Scientist: The surface our binder covers is an acidic stretch of helix and loop, with a phenylalanine and a tryptophan alongside. It belongs to a 3'-5' exoribonuclease Rv2179c-like domain-containing protein.

The target sequence, possibly a single domain, is: MTDRVMLDIETLGLDPGATIVALAAVRFDADGVGDTFQRSISMTSCQRAGLTIDAETLDWWLAQDELAKEQLSGGDRLADVLEDFAEWYGDADEIWANSPSFDCDILSAAYDAVGLDEPWDFWNERDFRTLSSFEAAPEPEQAGVEHDALDDAVHQAEIAAETLRRLGEPEVKA

Our 82-residue minibinder starts as: MSYEELLELAEEFYRIFRRWVASGARGRAYSDELRARSVRTLAERKPLSAEELRRMVEEEPGNALLVARYVRSQAREVEAAR

A model of the two together, with the target as the first chain:
Amino acid sequence: MTDRVMLDIETLGLDPGATIVALAAVRFDADGVGDTFQRSISMTSCQRAGLTIDAETLDWWLAQDELAKEQLSGGDRLADVLEDFAEWYGDADEIWANSPSFDCDILSAAYDAVGLDEPWDFWNERDFRTLSSFEAAPEPEQAGVEHDALDDAVHQAEIAAETLRRLGEPEVKA
Amino acid sequence: MSYEELLELAEEFYRIFRRWVASGARGRAYSDELRARSVRTLAERKPLSAEELRRMVEEEPGNALLVARYVRSQAREVEAAR
């Protein structure tokens, strides 16, 4: 049974080196979704580590509703969150994102900024965008909670689990 | 390569990566398709020389982070095997 993690982050920039304000992840396999991880990250701790804030991205956040903007306030120290994520990640086989060039690269840059190693190997990265483009993928549901990283990760994991199950169906004996 | 040489090589690529980010990674310079190809090349686990790794980054500066991560993983393997 492949142990998979779906990652979703919220950031104040679009490129590696950006400040991360929310880190969410959920375990999943062919049977569905399991254990979750969700933390808010202090912008101050990110800047202290050398991560940056992109003004255009911040302007975009300022235009969002109050629920979405709650992800920007408070949060824990970046290094503590990254250590806890590595412990939670454990021995997972795959890390999934929409897409690795955003979520995985930005998160990896944050690990580098605090002098830690990310807990996954890059060859185990998987692209949800690619998987969800297949005809086998179920149609997405209407958005419920905007820009809540955990809700997004769970929704993506549900789609991914179902799509992989559909694509992996055994050939019939006929 | 020795553990010390691998650490120096990884830092070289991290420095290139930080410079590339600071320059404002532009437009379509580093696509998901190019990234995926680079992941496959590095994941084949065949020996890659420092010269081959530098060429991957010189030809495509967006590769710098992946190559740095590859070199760091090699350093961990050498350290664990000593």

Colleague: Bear in mind that every structure and binding outcome here is computed, not measured.

Scientist: The first round is Asp32Tyr + Arg45Phe. In binder helix 2, Asp32 hydrogen-bonds to the target's Ser101 and pairs with its Arg129, while Arg45 rests on its Trp123. Does this variant bind less well than the start, our baseline?

Colleague: Yes, far less well, by prediction. No reliable pose emerges. Losing the aspartate's polar contacts may matter, but the mutations can't be separated.

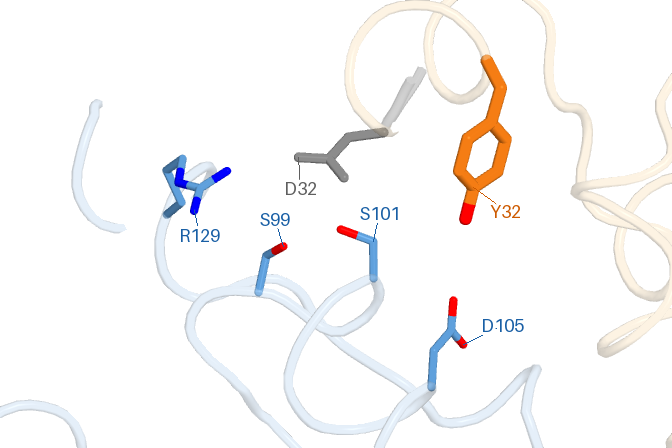
Asp32Tyr is overlaid on the earlier pose near Ser101 and Arg129, with the old side chain gray, the new orange and target residues blue. Each close-up shows one of several predicted models, with close polar atoms joined by dashes; the text goes by what most predictions agree on, which may be fewer bonds.

Scientist: Arg76, in binder helix 4, forms a salt bridge with target Asp117. Would Arg76Met give me a better binder?

Colleague: No, a worse one is predicted, and its placement is uncertain. Methionine is long but uncharged, so the salt bridge probably matters.

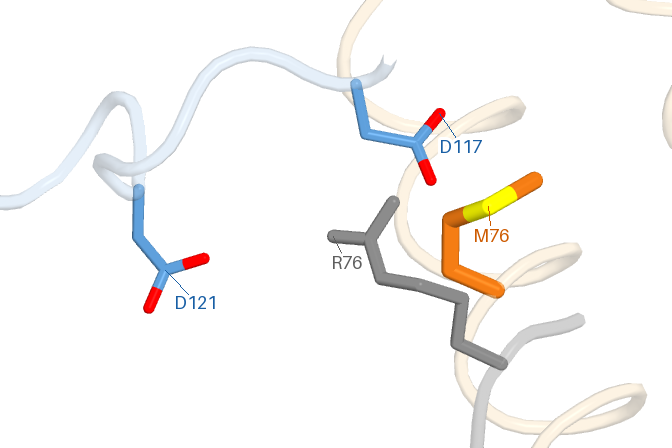
Arg76Met is shown with target Asp117 and Asp121.

Scientist: Binder Tyr14, in helix 1, lies against target Asp112, and Arg45 against Trp123. What does Tyr14Trp + Arg45Ile do to binding?

Colleague: Nothing notable; predicted binding holds steady, so the baseline stays. Trp14 touches Ala109 and Asp112 and hydrogen-bonds to the latter, while Ile45 makes no lasting contact. A gain may offset a loss, or neither may matter much.

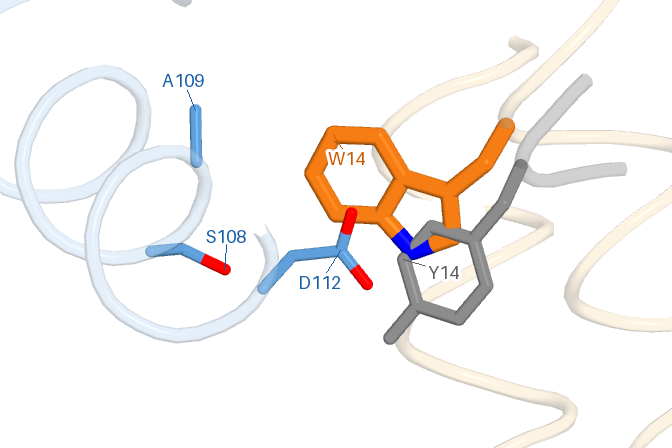
Tyr14Trp is shown with target Ser108, Ala109 and Asp112.

Scientist: Arg72His + Arg76Tyr replaces helix 4 arginines that both pair with target Asp117, Arg72 also with Glu118. Is binding weaker?

Colleague: Yes, far weaker in the model, with no dependable pose. Tyrosine and a mostly neutral histidine likely suit this acidic loop poorly.

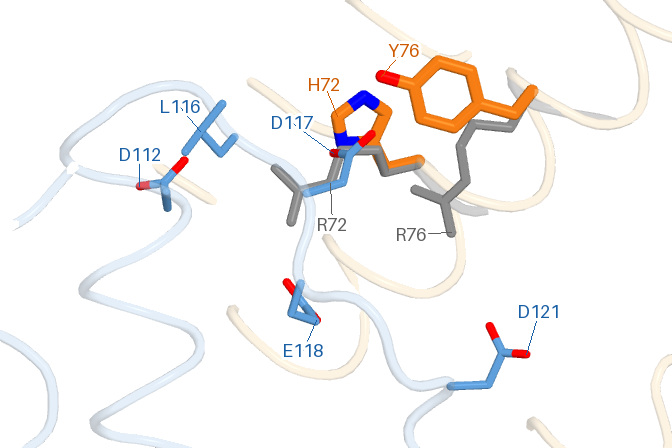
Arg72His + Arg76Tyr is overlaid on the earlier pose near target Asp117 and Glu118.

Scientist: In binder helix 2, Arg35 lies against target Pro100 and Ser101 and bridges to Asp105 and Glu125, while Leu42 touches Phe122. Would Arg35Asn + Leu42Ser be an improvement?

Colleague: No, the prediction is far worse, and the binder finds no settled position. Presumably the cost is lost charge, lost hydrophobic cover, or both.

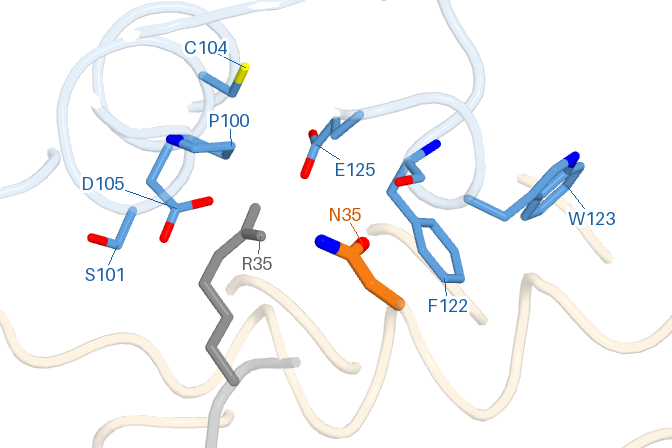
Arg35Asn is overlaid on the earlier pose near target Pro100, Asp105 and Glu125.

Scientist: Leu65, in binder helix 4, sits against target Asp105, and Arg72 pairs with Asp117 and Glu118. What does Leu65Arg + Arg72Ala do?

Colleague: It weakens predicted binding and leaves the pose in doubt. A new positive charge near Asp105 apparently doesn't make up for the one removed, and might itself fit badly.

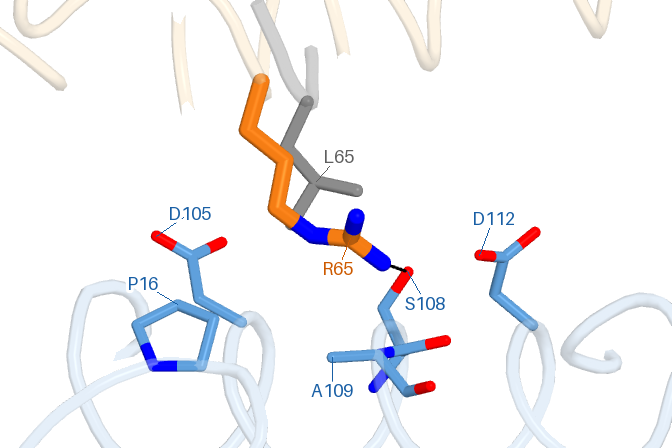
Leu65Arg is shown with target Pro16, Asp105 and Ala109.

Scientist: Leu66 and Tyr70, also in helix 4, both cover target Phe122. Does Leu66Thr + Tyr70Lys bind less well?

Colleague: Yes, the computed drop is large, with no convincing complex. A small polar residue and a charged one probably make poor partners for that ring.

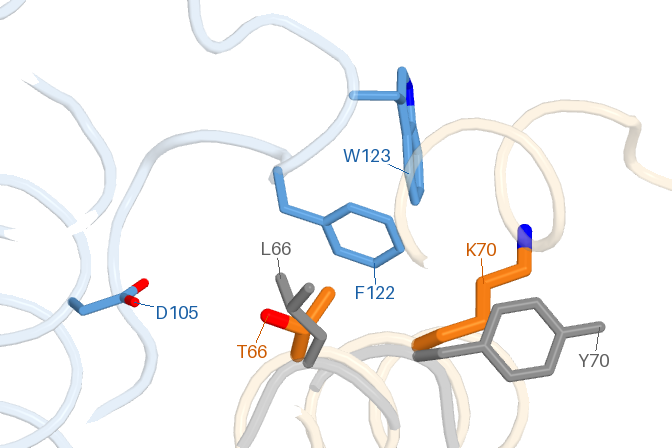
Leu66Thr + Tyr70Lys is overlaid on the earlier pose near target Phe122 and Trp123.

Scientist: Binder Asp32 engages target Ser101 and Arg129, and Val39, in the same helix, touches Phe122. Would ordering Asp32Glu + Val39Ala get me a better binder?

Colleague: Yes, a better one is predicted, and it becomes the baseline. Glu32 gives up Arg129 but hydrogen-bonds to Ser101's side chain and backbone, and touches Ser99 and the like-charged Asp127. Ala39 still meets Phe122, while binder Tyr14 slips away from Asp112. Glutamate's reach may help, though either mutation could be responsible.

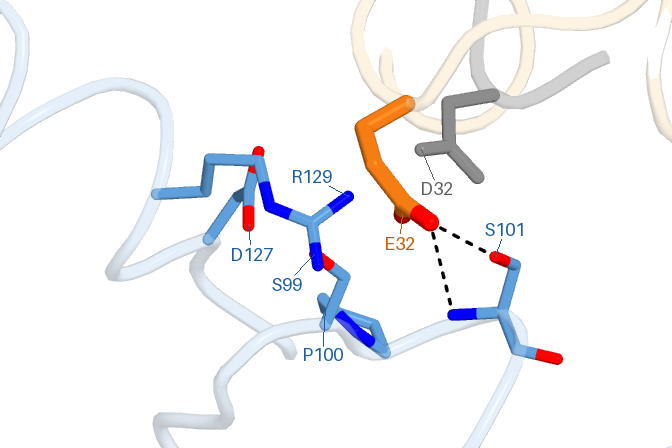
Asp32Glu is shown with target Ser99, Ser101, Asp127 and Arg129.

Scientist: What does Glu32Gln do, given that glutamate's hydrogen bonds to Ser101 and its closeness to Asp127?

Colleague: It weakens modelled binding. Gln32 touches Ser99, Pro100 and Asp127 and keeps the bond to Ser101's backbone, but loses the one to its side chain. That bond seems worth more than relief from charge repulsion.

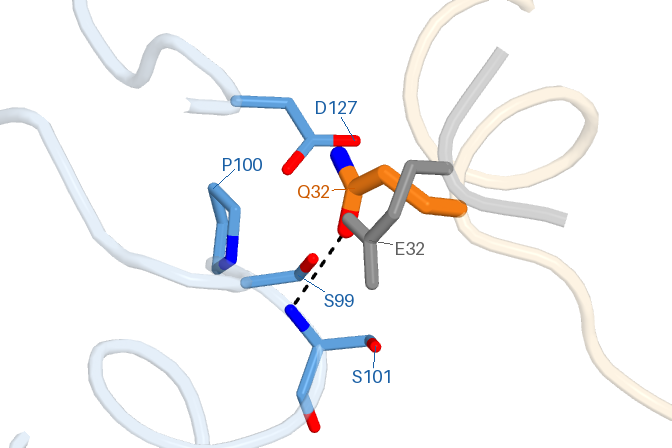
Glu32Gln is shown with target Ser99, Pro100, Ser101 and Asp127.

Scientist: Binder Arg35 and Arg69 both pair with target Asp105 and Glu125. Arg69, in helix 4, also bridges to Glu118 and hydrogen-bonds to Ser108. Does Arg35Thr + Arg69His bind less well than the baseline?

Colleague: Yes, far less well in the prediction, which can't place it reliably. Both replacements are shorter and largely neutral, likely leaving that acidic cluster without partners.

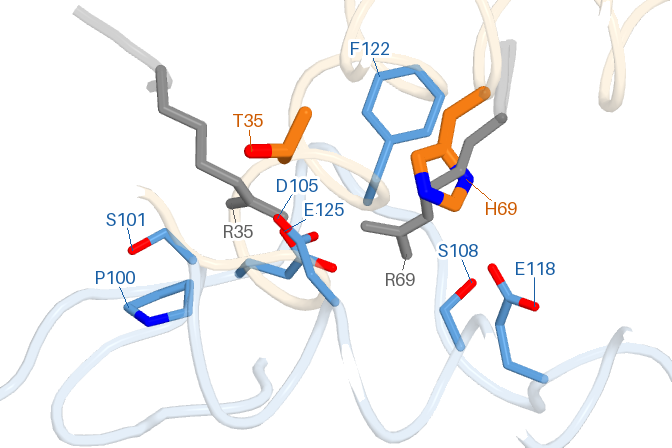
Arg35Thr + Arg69His is overlaid on the earlier pose near target Asp105, Glu118 and Glu125.

Scientist: Would Arg35Lys + Arg76Pro be better? It changes the partner of Asp105 and Glu125, and that of Asp117.

Colleague: No, it's predicted to be much worse, with no trustworthy pose. Proline removes a charge and may disrupt helix 4, so we can't tell whether lysine alone would serve at 35.

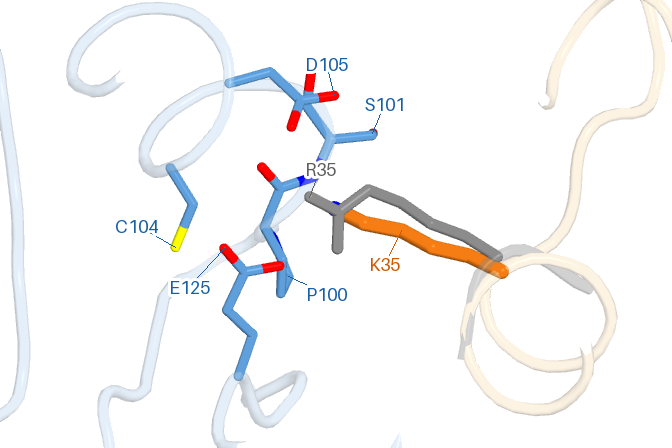
Arg35Lys is overlaid on the earlier pose near target Asp105 and Glu125.

Scientist: In this baseline, binder Leu65 touches target Pro16 and Asp105. What does Leu65Phe do?

Colleague: It greatly strengthens predicted binding and is carried forward. Phe65 keeps those contacts and adds Ala109. The broad ring probably fills the space between the proline's loop and the target helix more fully.

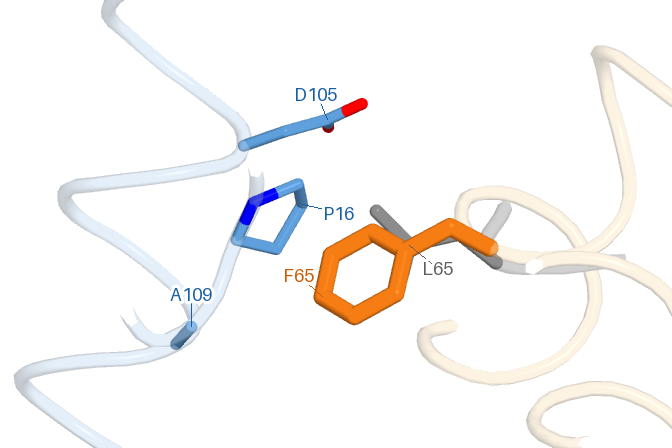
Leu65Phe is shown with target Pro16, Asp105 and Ala109.

Scientist: Glu33, in binder helix 2, only grazes target Thr130, while Phe65 covers Pro16, Asp105 and Ala109. Is Glu33Phe + Phe65Ile weaker?

Colleague: Yes, much weaker as modelled, and no clear pose survives. Isoleucine may not fill the ring's space, though Phe33 could contribute.

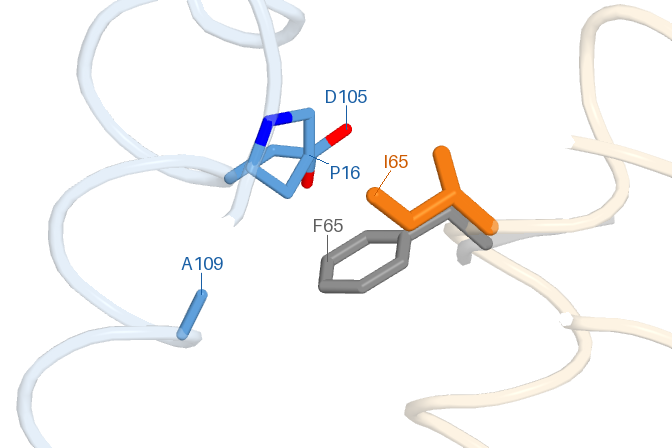
Phe65Ile is overlaid on the earlier pose near target Pro16, Asp105 and Ala109.

Scientist: Would Glu32Thr + Glu33Val improve things? Those glutamates hydrogen-bond to target Ser101 and brush Thr130, respectively.

Colleague: No, expect a far worse binder, with an unresolved pose. Threonine may not reproduce the Ser101 bonds, and both branched replacements suit a helix less well.

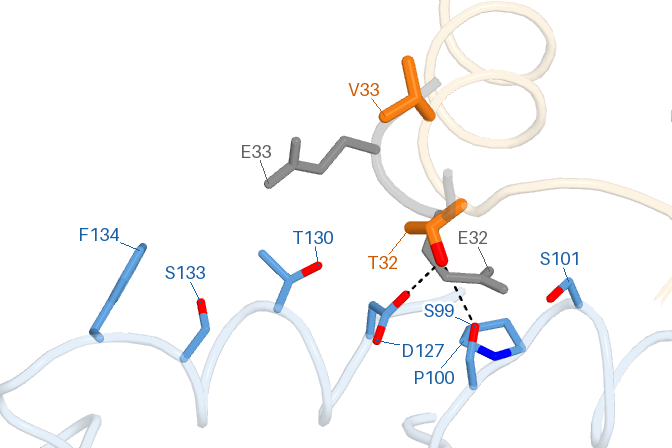
Glu32Thr + Glu33Val is shown with target Ser101, Asp127 and Thr130.

Scientist: Binder Arg72 now pairs with target Asp112. What does Arg72Phe do?

Colleague: It sharply weakens computed binding, leaving no credible placement. A ring can't form that salt bridge, which suggests this position needs its charge.

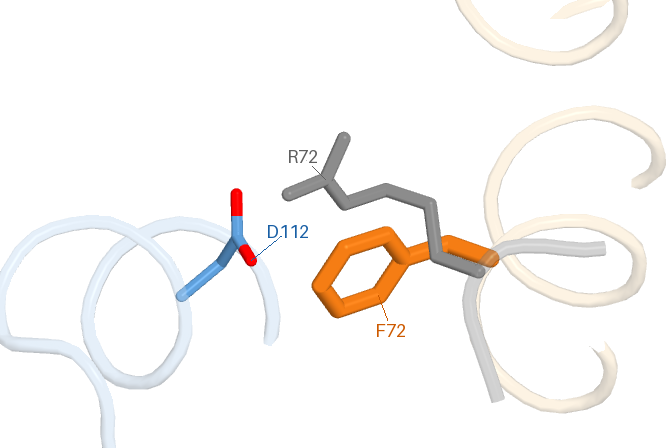
Arg72Phe is overlaid on the earlier pose near target Asp112.

Scientist: Binder Arg76 now bridges target Asp112 and Asp117, and Phe65 lies over Pro16, Asp105 and Ala109. Does Phe65Ala + Arg76Lys bind less well?

Colleague: Yes, the predicted loss is large. Ala65 merely skims Asp105, and Lys76 pairs only with Asp117. Given the earlier gain from Phe65, its removal is a likely cause, but lysine may share the blame.

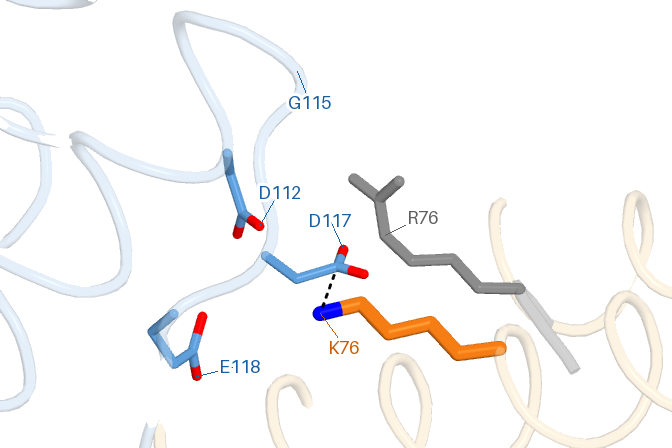
Arg76Lys is shown with target Asp112 and Asp117.

Scientist: Binder Tyr14 hardly reaches target Asp112 now, and Leu42 rests on Phe122. Would Tyr14Arg + Leu42Ile give me a better binder?

Colleague: Yes, the prediction improves, and we keep both. Arg14 forms a salt bridge with Asp112, and Ile42 stays on Phe122. Binder Ala39 gains contact with Trp123, while binder Val21 loses Asp15. The added charge plausibly helps, but it isn't tested alone.

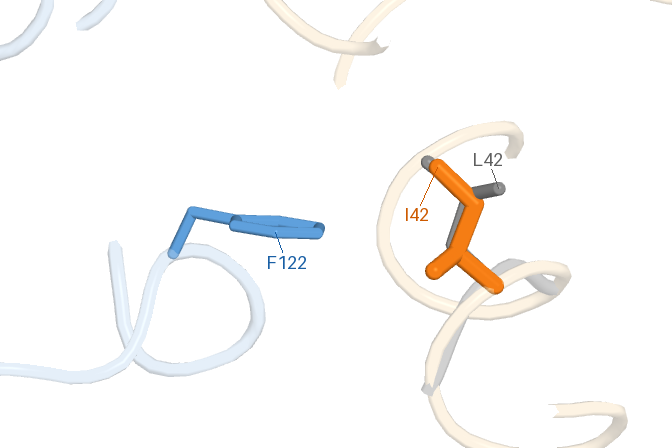
Leu42Ile is shown with target Phe122.

Scientist: So which design is best overall?

Colleague: That last one, Tyr14Arg + Asp32Glu + Val39Ala + Leu42Ile + Leu65Phe. It's predicted to bind far better than the start, with a confidently modelled interface.

Its sequence is: MSYEELLELAEEFRRIFRRWVASGARGRAYSEELRARSARTIAERKPLSAEELRRMVEEEPGNAFLVARYVRSQAREVEAAR

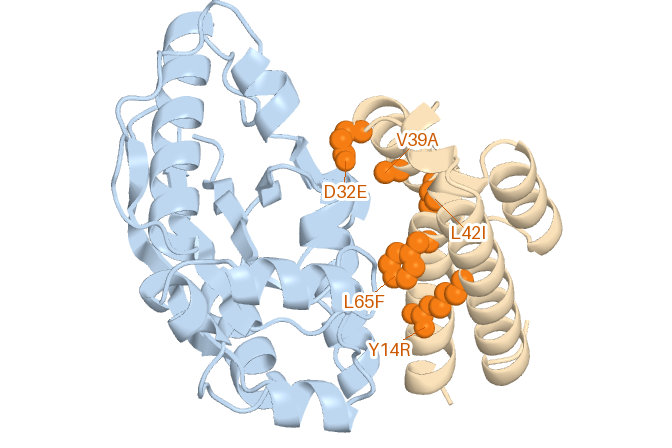
The final complex shows the target in pale blue and the binder in pale orange, with mutated side chains as orange spheres.

Scientist: What does this target want from a binder?

Colleague: The predictions favor arginines facing its acids: binder positions 35 and 69 at Asp105 and Glu125, and 14, 72 and 76 around Asp112 and Asp117. Single mutations support that at 72 and 76; elsewhere the evidence comes from pairs. They also favor phenylalanine at 65, over Pro16 and Ala109, and glutamate at 32, hydrogen-bonded to Ser101. Target Phe122 suits hydrophobic cover from 39, 42, 66 and 70, with alanine sufficient at 39.

On this evidence, avoid neutralizing those arginines or Glu32, shrinking Phe65, or putting small polar or charged replacements against Phe122.